The target is hemolysin from Granulibacter bethesdensis.

Target sequence: MKKRNFEEAKTRAELMLRDRVKFIEIPDDINILDDQFIQGDGFWIFFMNKNITLHPEDWFLKQFSAYIVGETGGGGYMRDLRKNPIELQKALDGLAIAYRSNTDK

Starting antibody Fv, numbered sequentially along each chain: VH: QVQLLQGGAGLLKPSETLSLTCAVYGGSLSDYLWSWIRQPPGKGLEWIGEIAYRGRTNYNPSLESRISISVDTSKNQVFLRVRFVTAADTAVYFCSGKVLDLDTDPNPHIWGQGTMVTVSS VL: DIVMTQSPLSLPVTPGEPASISCRSSQSFLAFPASDFIVWYLQKPGQAPHLLIYLGSKLASGVPGRFSGSGSGTDFTLKISRVEVEDVGVYYCMQIYEPPLTFGQGTKLEIK

Co-folded model of the target and the binder:
Amino acid sequence: MKKRNFEEAKTRAELMLRDRVKFIEIPDDINILDDQFIQGDGFWIFFMNKNITLHPEDWFLKQFSAYIVGETGGGGYMRDLRKNPIELQKALDGLAIAYRSNTDK
Amino acid sequence: QVQLLQGGAGLLKPSETLSLTCAVYGGSLSDYLWSWIRQPPGKGLEWIGEIAYRGRTNYNPSLESRISISVDTSKNQVFLRVRFVTAADTAVYFCSGKVLDLDTDPNPHIWGQGTMVTVSS
Amino acid sequence: DIVMTQSPLSLPVTPGEPASISCRSSQSFLAFPASDFIVWYLQKPGQAPHLLIYLGSKLASGVPGRFSGSGSGTDFTLKISRVEVEDVGVYYCMQIYEPPLTFGQGTKLEIK
Repeated sequence: MKKRNFEEAKTRAELMLRDRVKFIEIPDDINILDDQFIQGDGFWIFFMNKNITLHPEDWFLKQFSAYIVGETGGGGYMRDLRKNPIELQKALDGLAIAYRSNTDK
Repeated sequence: QVQLLQGGAGLLKPSETLSLTCAVYGGSLSDYLWSWIRQPPGKGLEWIGEIAYRGRTNYNPSLESRISISVDTSKNQVFLRVRFVTAADTAVYFCSGKVLDLDTDPNPHIWGQGTMVTVSS
Repeated sequence: DIVMTQSPLSLPVTPGEPASISCRSSQSFLAFPASDFIVWYLQKPGQAPHLLIYLGSKLASGVPGRFSGSGSGTDFTLKISRVEVEDVGVYYCMQIYEPPLTFGQGTKLEIK
């Protein structure tokens, strides 16, 4: 079972976000991801750069701006819960269960 | 408090164009994603499409060739047109708004009271 | 298109008893939690639908605490811990994960 390292996970998150924003003009000189990330048990969470300008019709992108990458596969997105530490910890615990199952023997 | 008032003709013949209006009071068109939903008598709900303040639309593919949704920012109104109607288009038509910032609004989805549209057979 | 399938379609309940309404999506959401993309509405007779639950489990203004929403994967549930007479109507789930937005068929809750 091949595990992604951080750079592979970051590249995957960038691809996920670029696919979601492909209809939006993004300056070439900004990073598409925020510098902050979270490493959980079996996964990473990356965040959309807050300097990306969104239109009202892109409200899903604004509301669901965190990107989950599993160490051994899988991914998805979620709300950015960094300002809500109780909800964030619950999400991290649930994700650890979901993403660790492929590494248990 | 935002309120939606619906208007437009409710009785049509086959092949005519359905035109409905949704007037927005107590709020700005720019704060919501505006939708049209319909409900045939005794049936469930069907999403027709949506429009943002700047005019970008998404339509249900099943209706896309026959519908247009538009806004008039000077009148604070949202419109629905359905071309070439048939008896299958008989329904109550609702306009609805979804708030673009869910973190600050405890009732982020608002609905008009509906307009009954009947297309003669 | 994502098909939302509700069960049961008719739900007779005695006041004071719990009720549970199931909603299943035809495909997975690539999102966590998936329930953030399910919205629940109640349509009382002769009225427009009104919002009950959004963002997984958040209650809309004026919705009593006896209502709750949950779910994972493709299976989502609305629960009423103790049904009241004013809860009568048709309950709809809707997915907001991707256009076209789609509703379940509706569940008619009625007092027996």

All structures and binding effects described here are computational predictions, not experimental measurements.

Round 1 introduces light F32Y in CDR-L1, and predicted binding is unchanged. Like phenylalanine, tyrosine rests against target helix residues A91, G94 and L95 and forms a backbone hydrogen bond with target strand residue Y77. The hydroxyl appears to add nothing, and the starting design remains the parent.

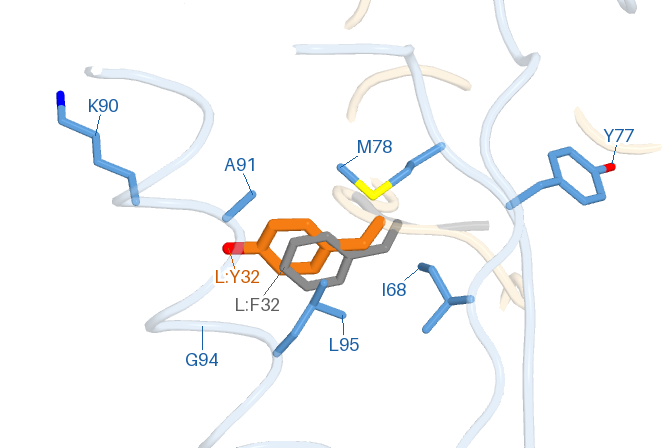
Light F32Y near target Y77, A91, G94 and L95, with the old side chain gray, the new one orange and target residues blue. The close-ups each come from a single predicted structure, whose polar contacts are dashed; the description keeps to bonds found in a majority of the models.

In round 2, light F32D is predicted to impair binding severely. Aspartate cannot be placed reliably, so its contacts are unknown. A short, charged side chain is probably a poor match for the nonpolar patch that the ring covers.

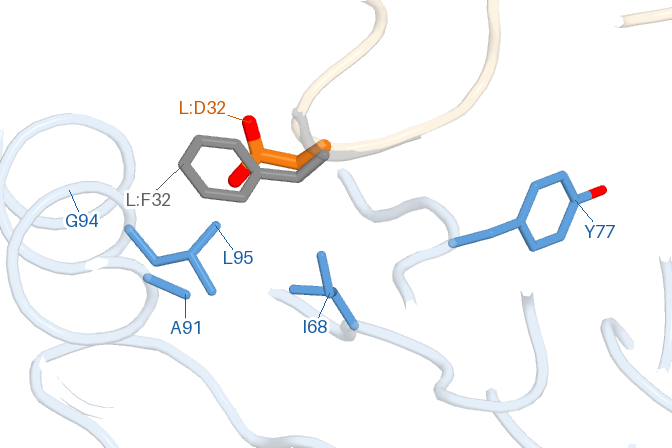
Light F32D with target I68, Y77, A91, G94 and L95.

Round 3 tests light F32V, which underperforms in silico. Valine keeps the backbone bond to target Y77 and contacts target I68 and L95, but no longer reaches A91 or G94. Hydrophobicity alone seems insufficient without the breadth of a ring, and light F32 stays.

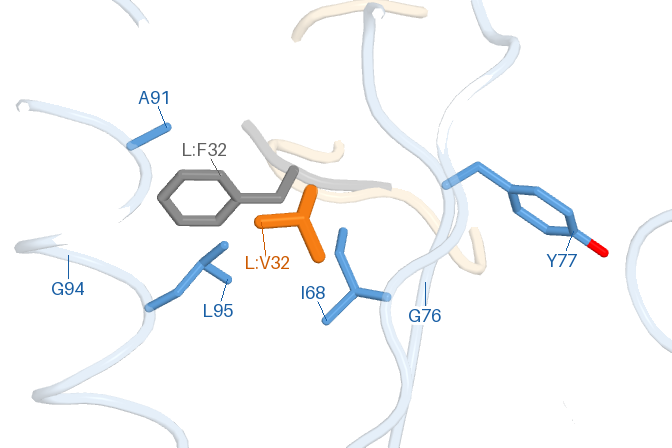
Light F32V beside target I68, Y77, A91, G94 and L95.

With heavy L100Y in CDR-H3, round 4, predicted affinity increases. Tyrosine preserves leucine's contacts with target P56 and W59 and extends to E57, whose backbone also gains a hydrogen bond from heavy R56. The broader ring plausibly fits better against the proline and tryptophan. This design becomes the parent.

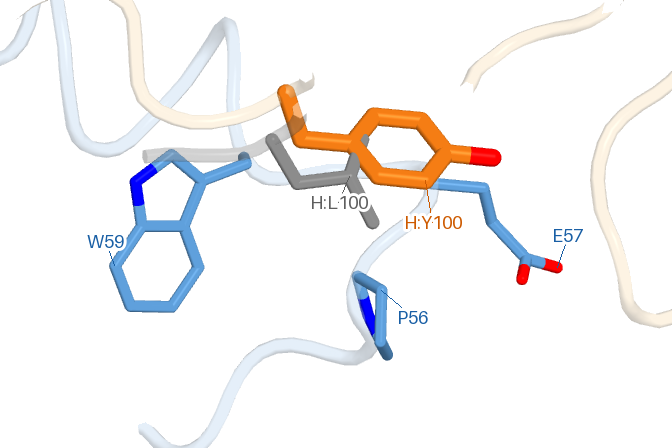
Heavy L100Y with target P56, E57 and W59.

Round 5 makes heavy Y100R, and predicted binding is reduced. Arginine retains target W59 but loses P56 and E57, forming no salt bridge with the glutamate. The site appears to prefer a ring to a flexible, positively charged chain, and tyrosine is kept.

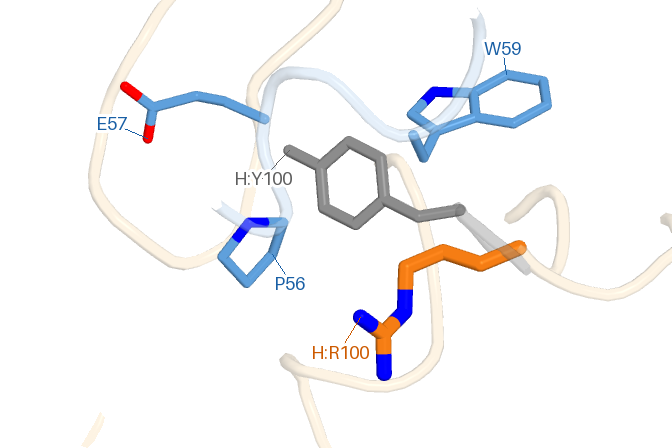
Heavy Y100R beside target P56, E57 and W59.

Round 6 combines heavy R56Y + light F37Y, in CDR-H2 and CDR-L1, leaving predicted binding about the same. Heavy Y56 trades arginine's contacts with target E57 and salt bridge to D58 for packing against F23 and F60. Light Y37 stays on target F64 and now hydrogen bonds to the Y77 backbone instead of packing against that residue. The pose shifts, and gains may offset losses. Neither change is retained.

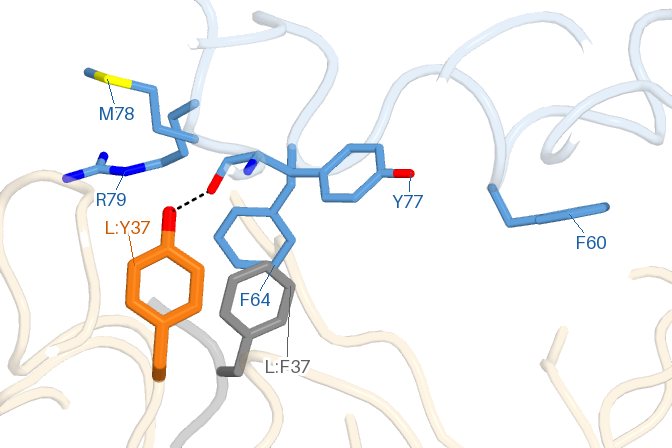
Light F37Y among target F60, F64, Y77 and R79.

In round 7, heavy Y100W matches the parent in silico. Tryptophan keeps target P56 and W59, exchanges E57 for L54, H55 and K62, and bonds through its backbone to Q63. Elsewhere, heavy R56 loses its hydrogen bond to target E57. The wider footprint brings no net benefit, so tyrosine remains.

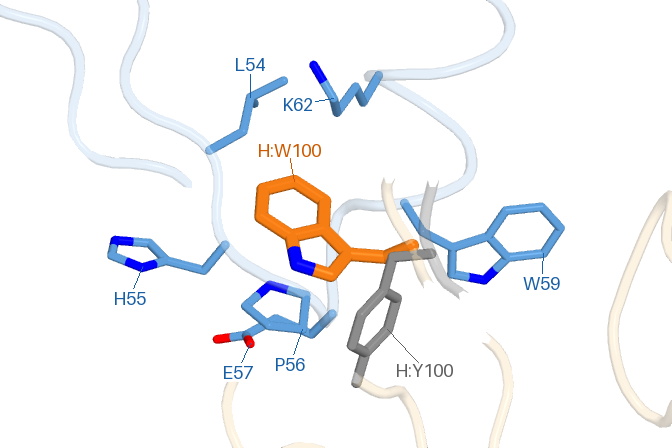
Heavy Y100W with target L54, H55, P56, E57, W59 and K62.

Round 8 introduces light A31G in CDR-L1, which is predicted to improve binding. Alanine packs against target Y77, whereas glycine only grazes G76 and Y77. Meanwhile, heavy Y100 gives up target E57 for L54, H55 and K62. Glycine's small size or backbone freedom may let the loop settle more comfortably along the target strand. The change is carried forward.

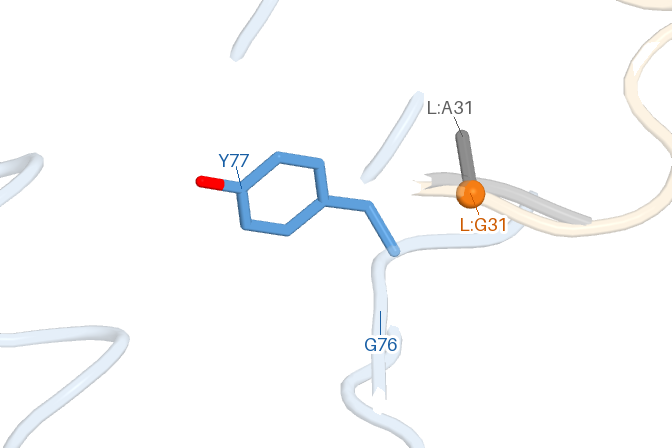
Light A31G next to target G76 and Y77.

In round 9, heavy K98V + heavy H109R outperforms the parent in silico. These positions lie at opposite ends of CDR-H3, and neither holds a stable target contact in the parent or the variant. Heavy L102 gains target K62, while heavy Y100 loses L54, H55 and P56. The contacts do not explain the gain, which may reflect altered loop shape. Both changes enter the parent, their separate contributions unknown.

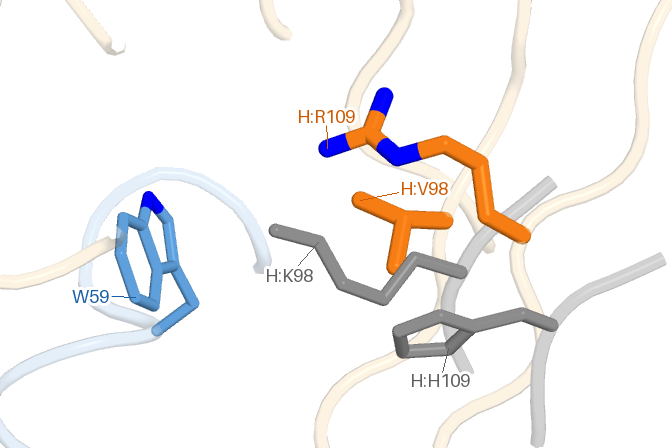
Heavy K98V + heavy H109R with target W59.

Round 10 pairs heavy L102P + light F32Y, and predicted affinity holds level. Proline gives up leucine's CDR-H3 contacts with target K62 and Q63, while tyrosine reproduces those of light F32. This suggests that the leucine's packing is dispensable, although its replacement is not tested alone. The parent stands.

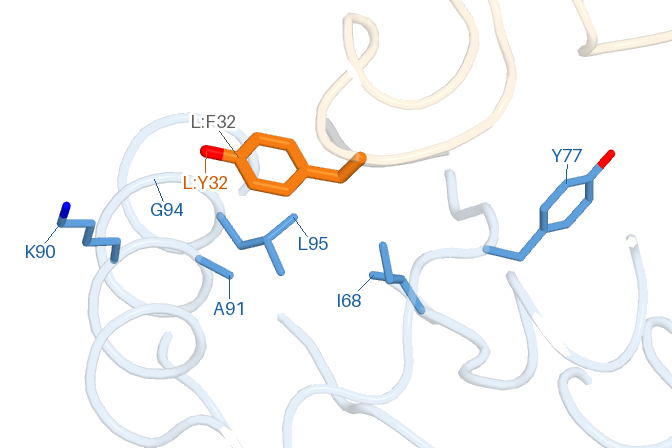
Light F32Y near target I68, Y77, A91, G94 and L95.

Round 11 applies light F32Y alone, with no appreciable effect on predicted binding. The backbone bond to target Y77 and the packing against A91, G94 and L95 all persist. As in round 1, the two rings appear interchangeable, and phenylalanine stays.

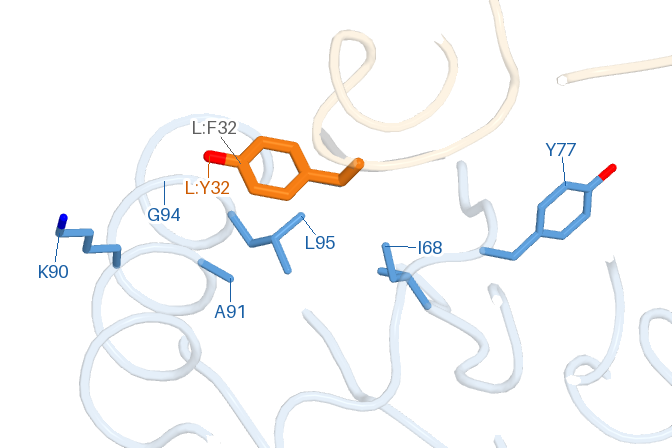
Light F32Y with target Y77, K90, A91, G94 and L95.

With heavy A52Y in CDR-H2, round 12, predicted affinity decreases sharply. Alanine sits against target E57, but tyrosine contacts P56 instead. Nearby, heavy R54 loses its packing on target H55 and its salt bridge to E57, which pairs with heavy R56. The bulky ring probably disrupts a closely fitted arrangement, and it is discarded.

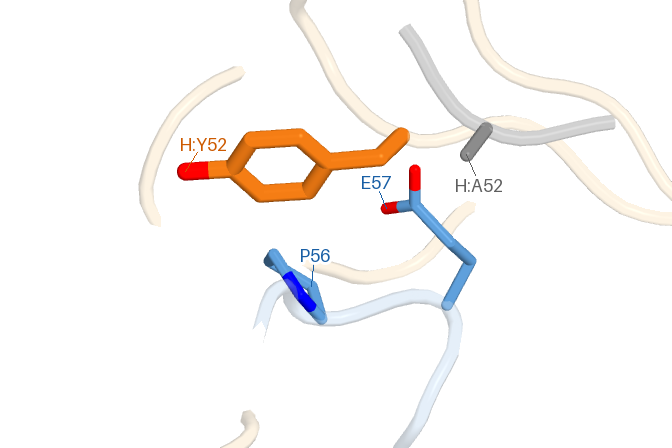
Heavy A52Y beside target P56 and E57.

Round 13 makes heavy E50D in CDR-H2, and predicted binding is unaffected. Glutamate only brushes target W59, and the shorter aspartate makes no lasting contact. With the charge preserved, there seems little to gain or lose, and the change is not adopted.

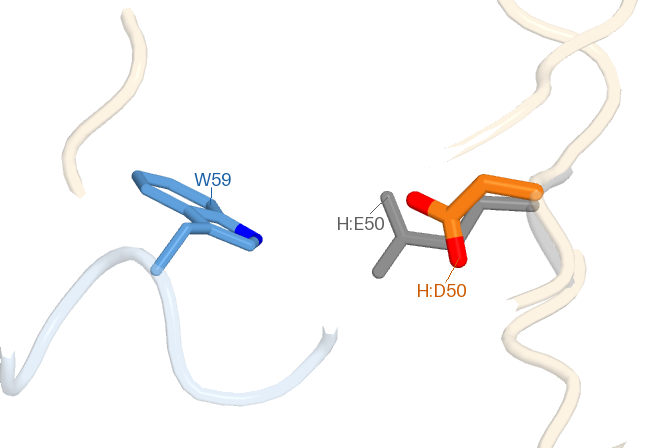
Heavy E50D with target W59.

In round 14, heavy R54Q + light K58W, in CDR-H2 and CDR-L2, is predicted to impair binding greatly. Glutamine loses arginine's salt bridge to target E57 and its close packing on H55. Tryptophan removes a positive charge near target R79 but scarcely contacts that residue, and it forfeits lysine's salt bridge to E87. Light L30 also loses its backbone bond to target Y77. The missing charge pairs are a likely cause, though neither change is isolated. Both are dropped.

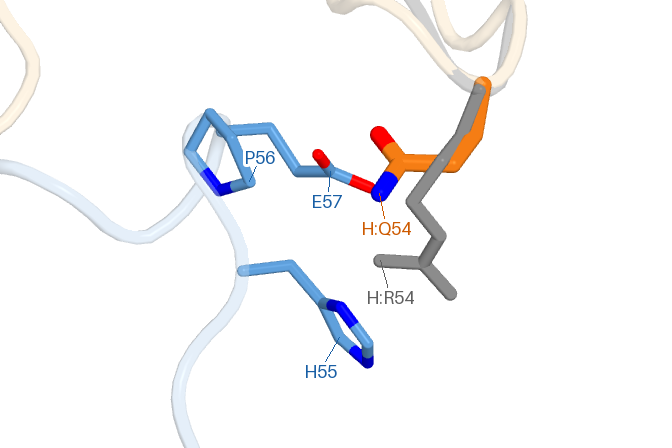
Heavy R54Q near target H55, P56 and E57, with the old binder superimposed on the new pose.

Round 15 tests light F32Y + light F37N, and predicted binding is strongly reduced. Asparagine abandons the ring's packing against target F60 and F64 and merely skims Q63. The pose shifts, light Y32 misses target G94, and light L30 loses its backbone bond to target Y77. Since light F32Y alone is neutral on this parent, losing the light F37 ring is the probable cause. The pair is rejected.

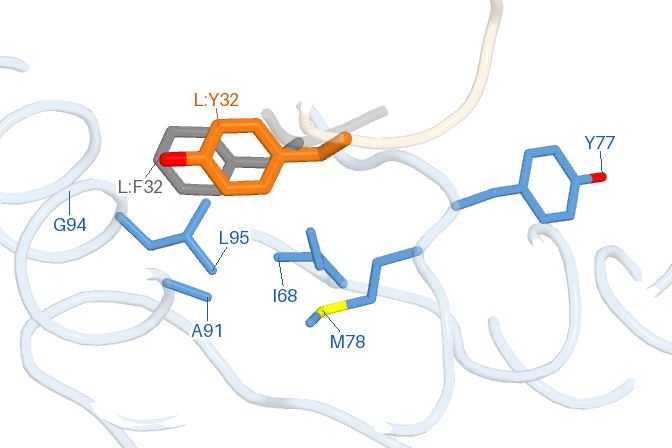
Light F32Y among target Y77, M78, A91, G94 and L95.

In round 16, the reversion light G31A underperforms by a wide margin in silico. Like glycine, alanine makes only glancing contact with target Y77. Elsewhere, heavy L102 loses target K62, light L55 loses target Q63, and light I96 loses target F64. The methyl group may disturb how the whole Fv sits, consistent with round 8, and glycine is retained.

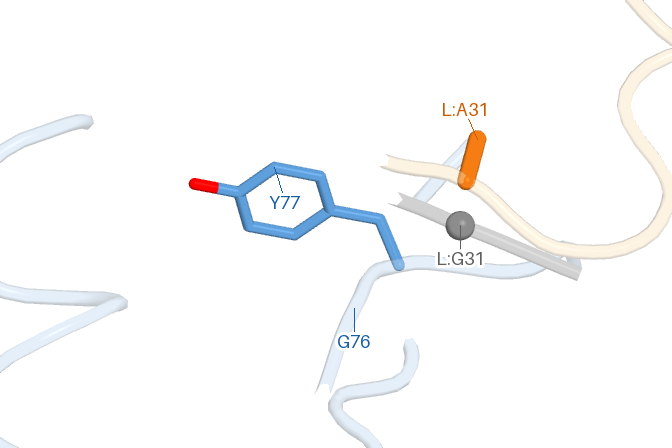
Light G31A beside target G76 and Y77.

The best design is that of round 9, carrying heavy K98V + heavy L100Y + heavy H109R + light A31G. Its predicted binding is greatly improved over the start, with moderate confidence in the modelled interface.

Final sequence: VH: QVQLLQGGAGLLKPSETLSLTCAVYGGSLSDYLWSWIRQPPGKGLEWIGEIAYRGRTNYNPSLESRISISVDTSKNQVFLRVRFVTAADTAVYFCSGVVYDLDTDPNPRIWGQGTMVTVSS VL: DIVMTQSPLSLPVTPGEPASISCRSSQSFLGFPASDFIVWYLQKPGQAPHLLIYLGSKLASGVPGRFSGSGSGTDFTLKISRVEVEDVGVYYCMQIYEPPLTFGQGTKLEIK

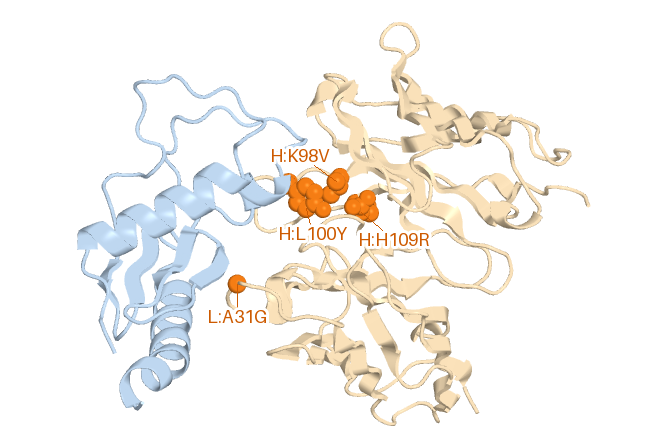
The final complex, with the target pale blue, the binder pale orange and side chains that differ from the start as orange spheres.

On the light chain, the predictions favor a CDR-L1 that pairs with target Y77 through the backbones of light L30 and F32, with glycine between them. Light 32 suits phenylalanine or tyrosine against target A91, G94 and L95, and light 37 appears to need an aromatic ring against target F64.

On the heavy chain, they favor tyrosine or tryptophan at 100 against target W59, a small residue at 52, and V98 with R109 as a pair. Positive side chains at heavy 54 and light 58 complement target E57 and E87, although the evidence for them is joint. The changes to avoid are aspartate or valine at light 32, alanine at light 31, a small polar residue at light 37, arginine at heavy 100, bulk at heavy 52, and removal of both those salt bridges together.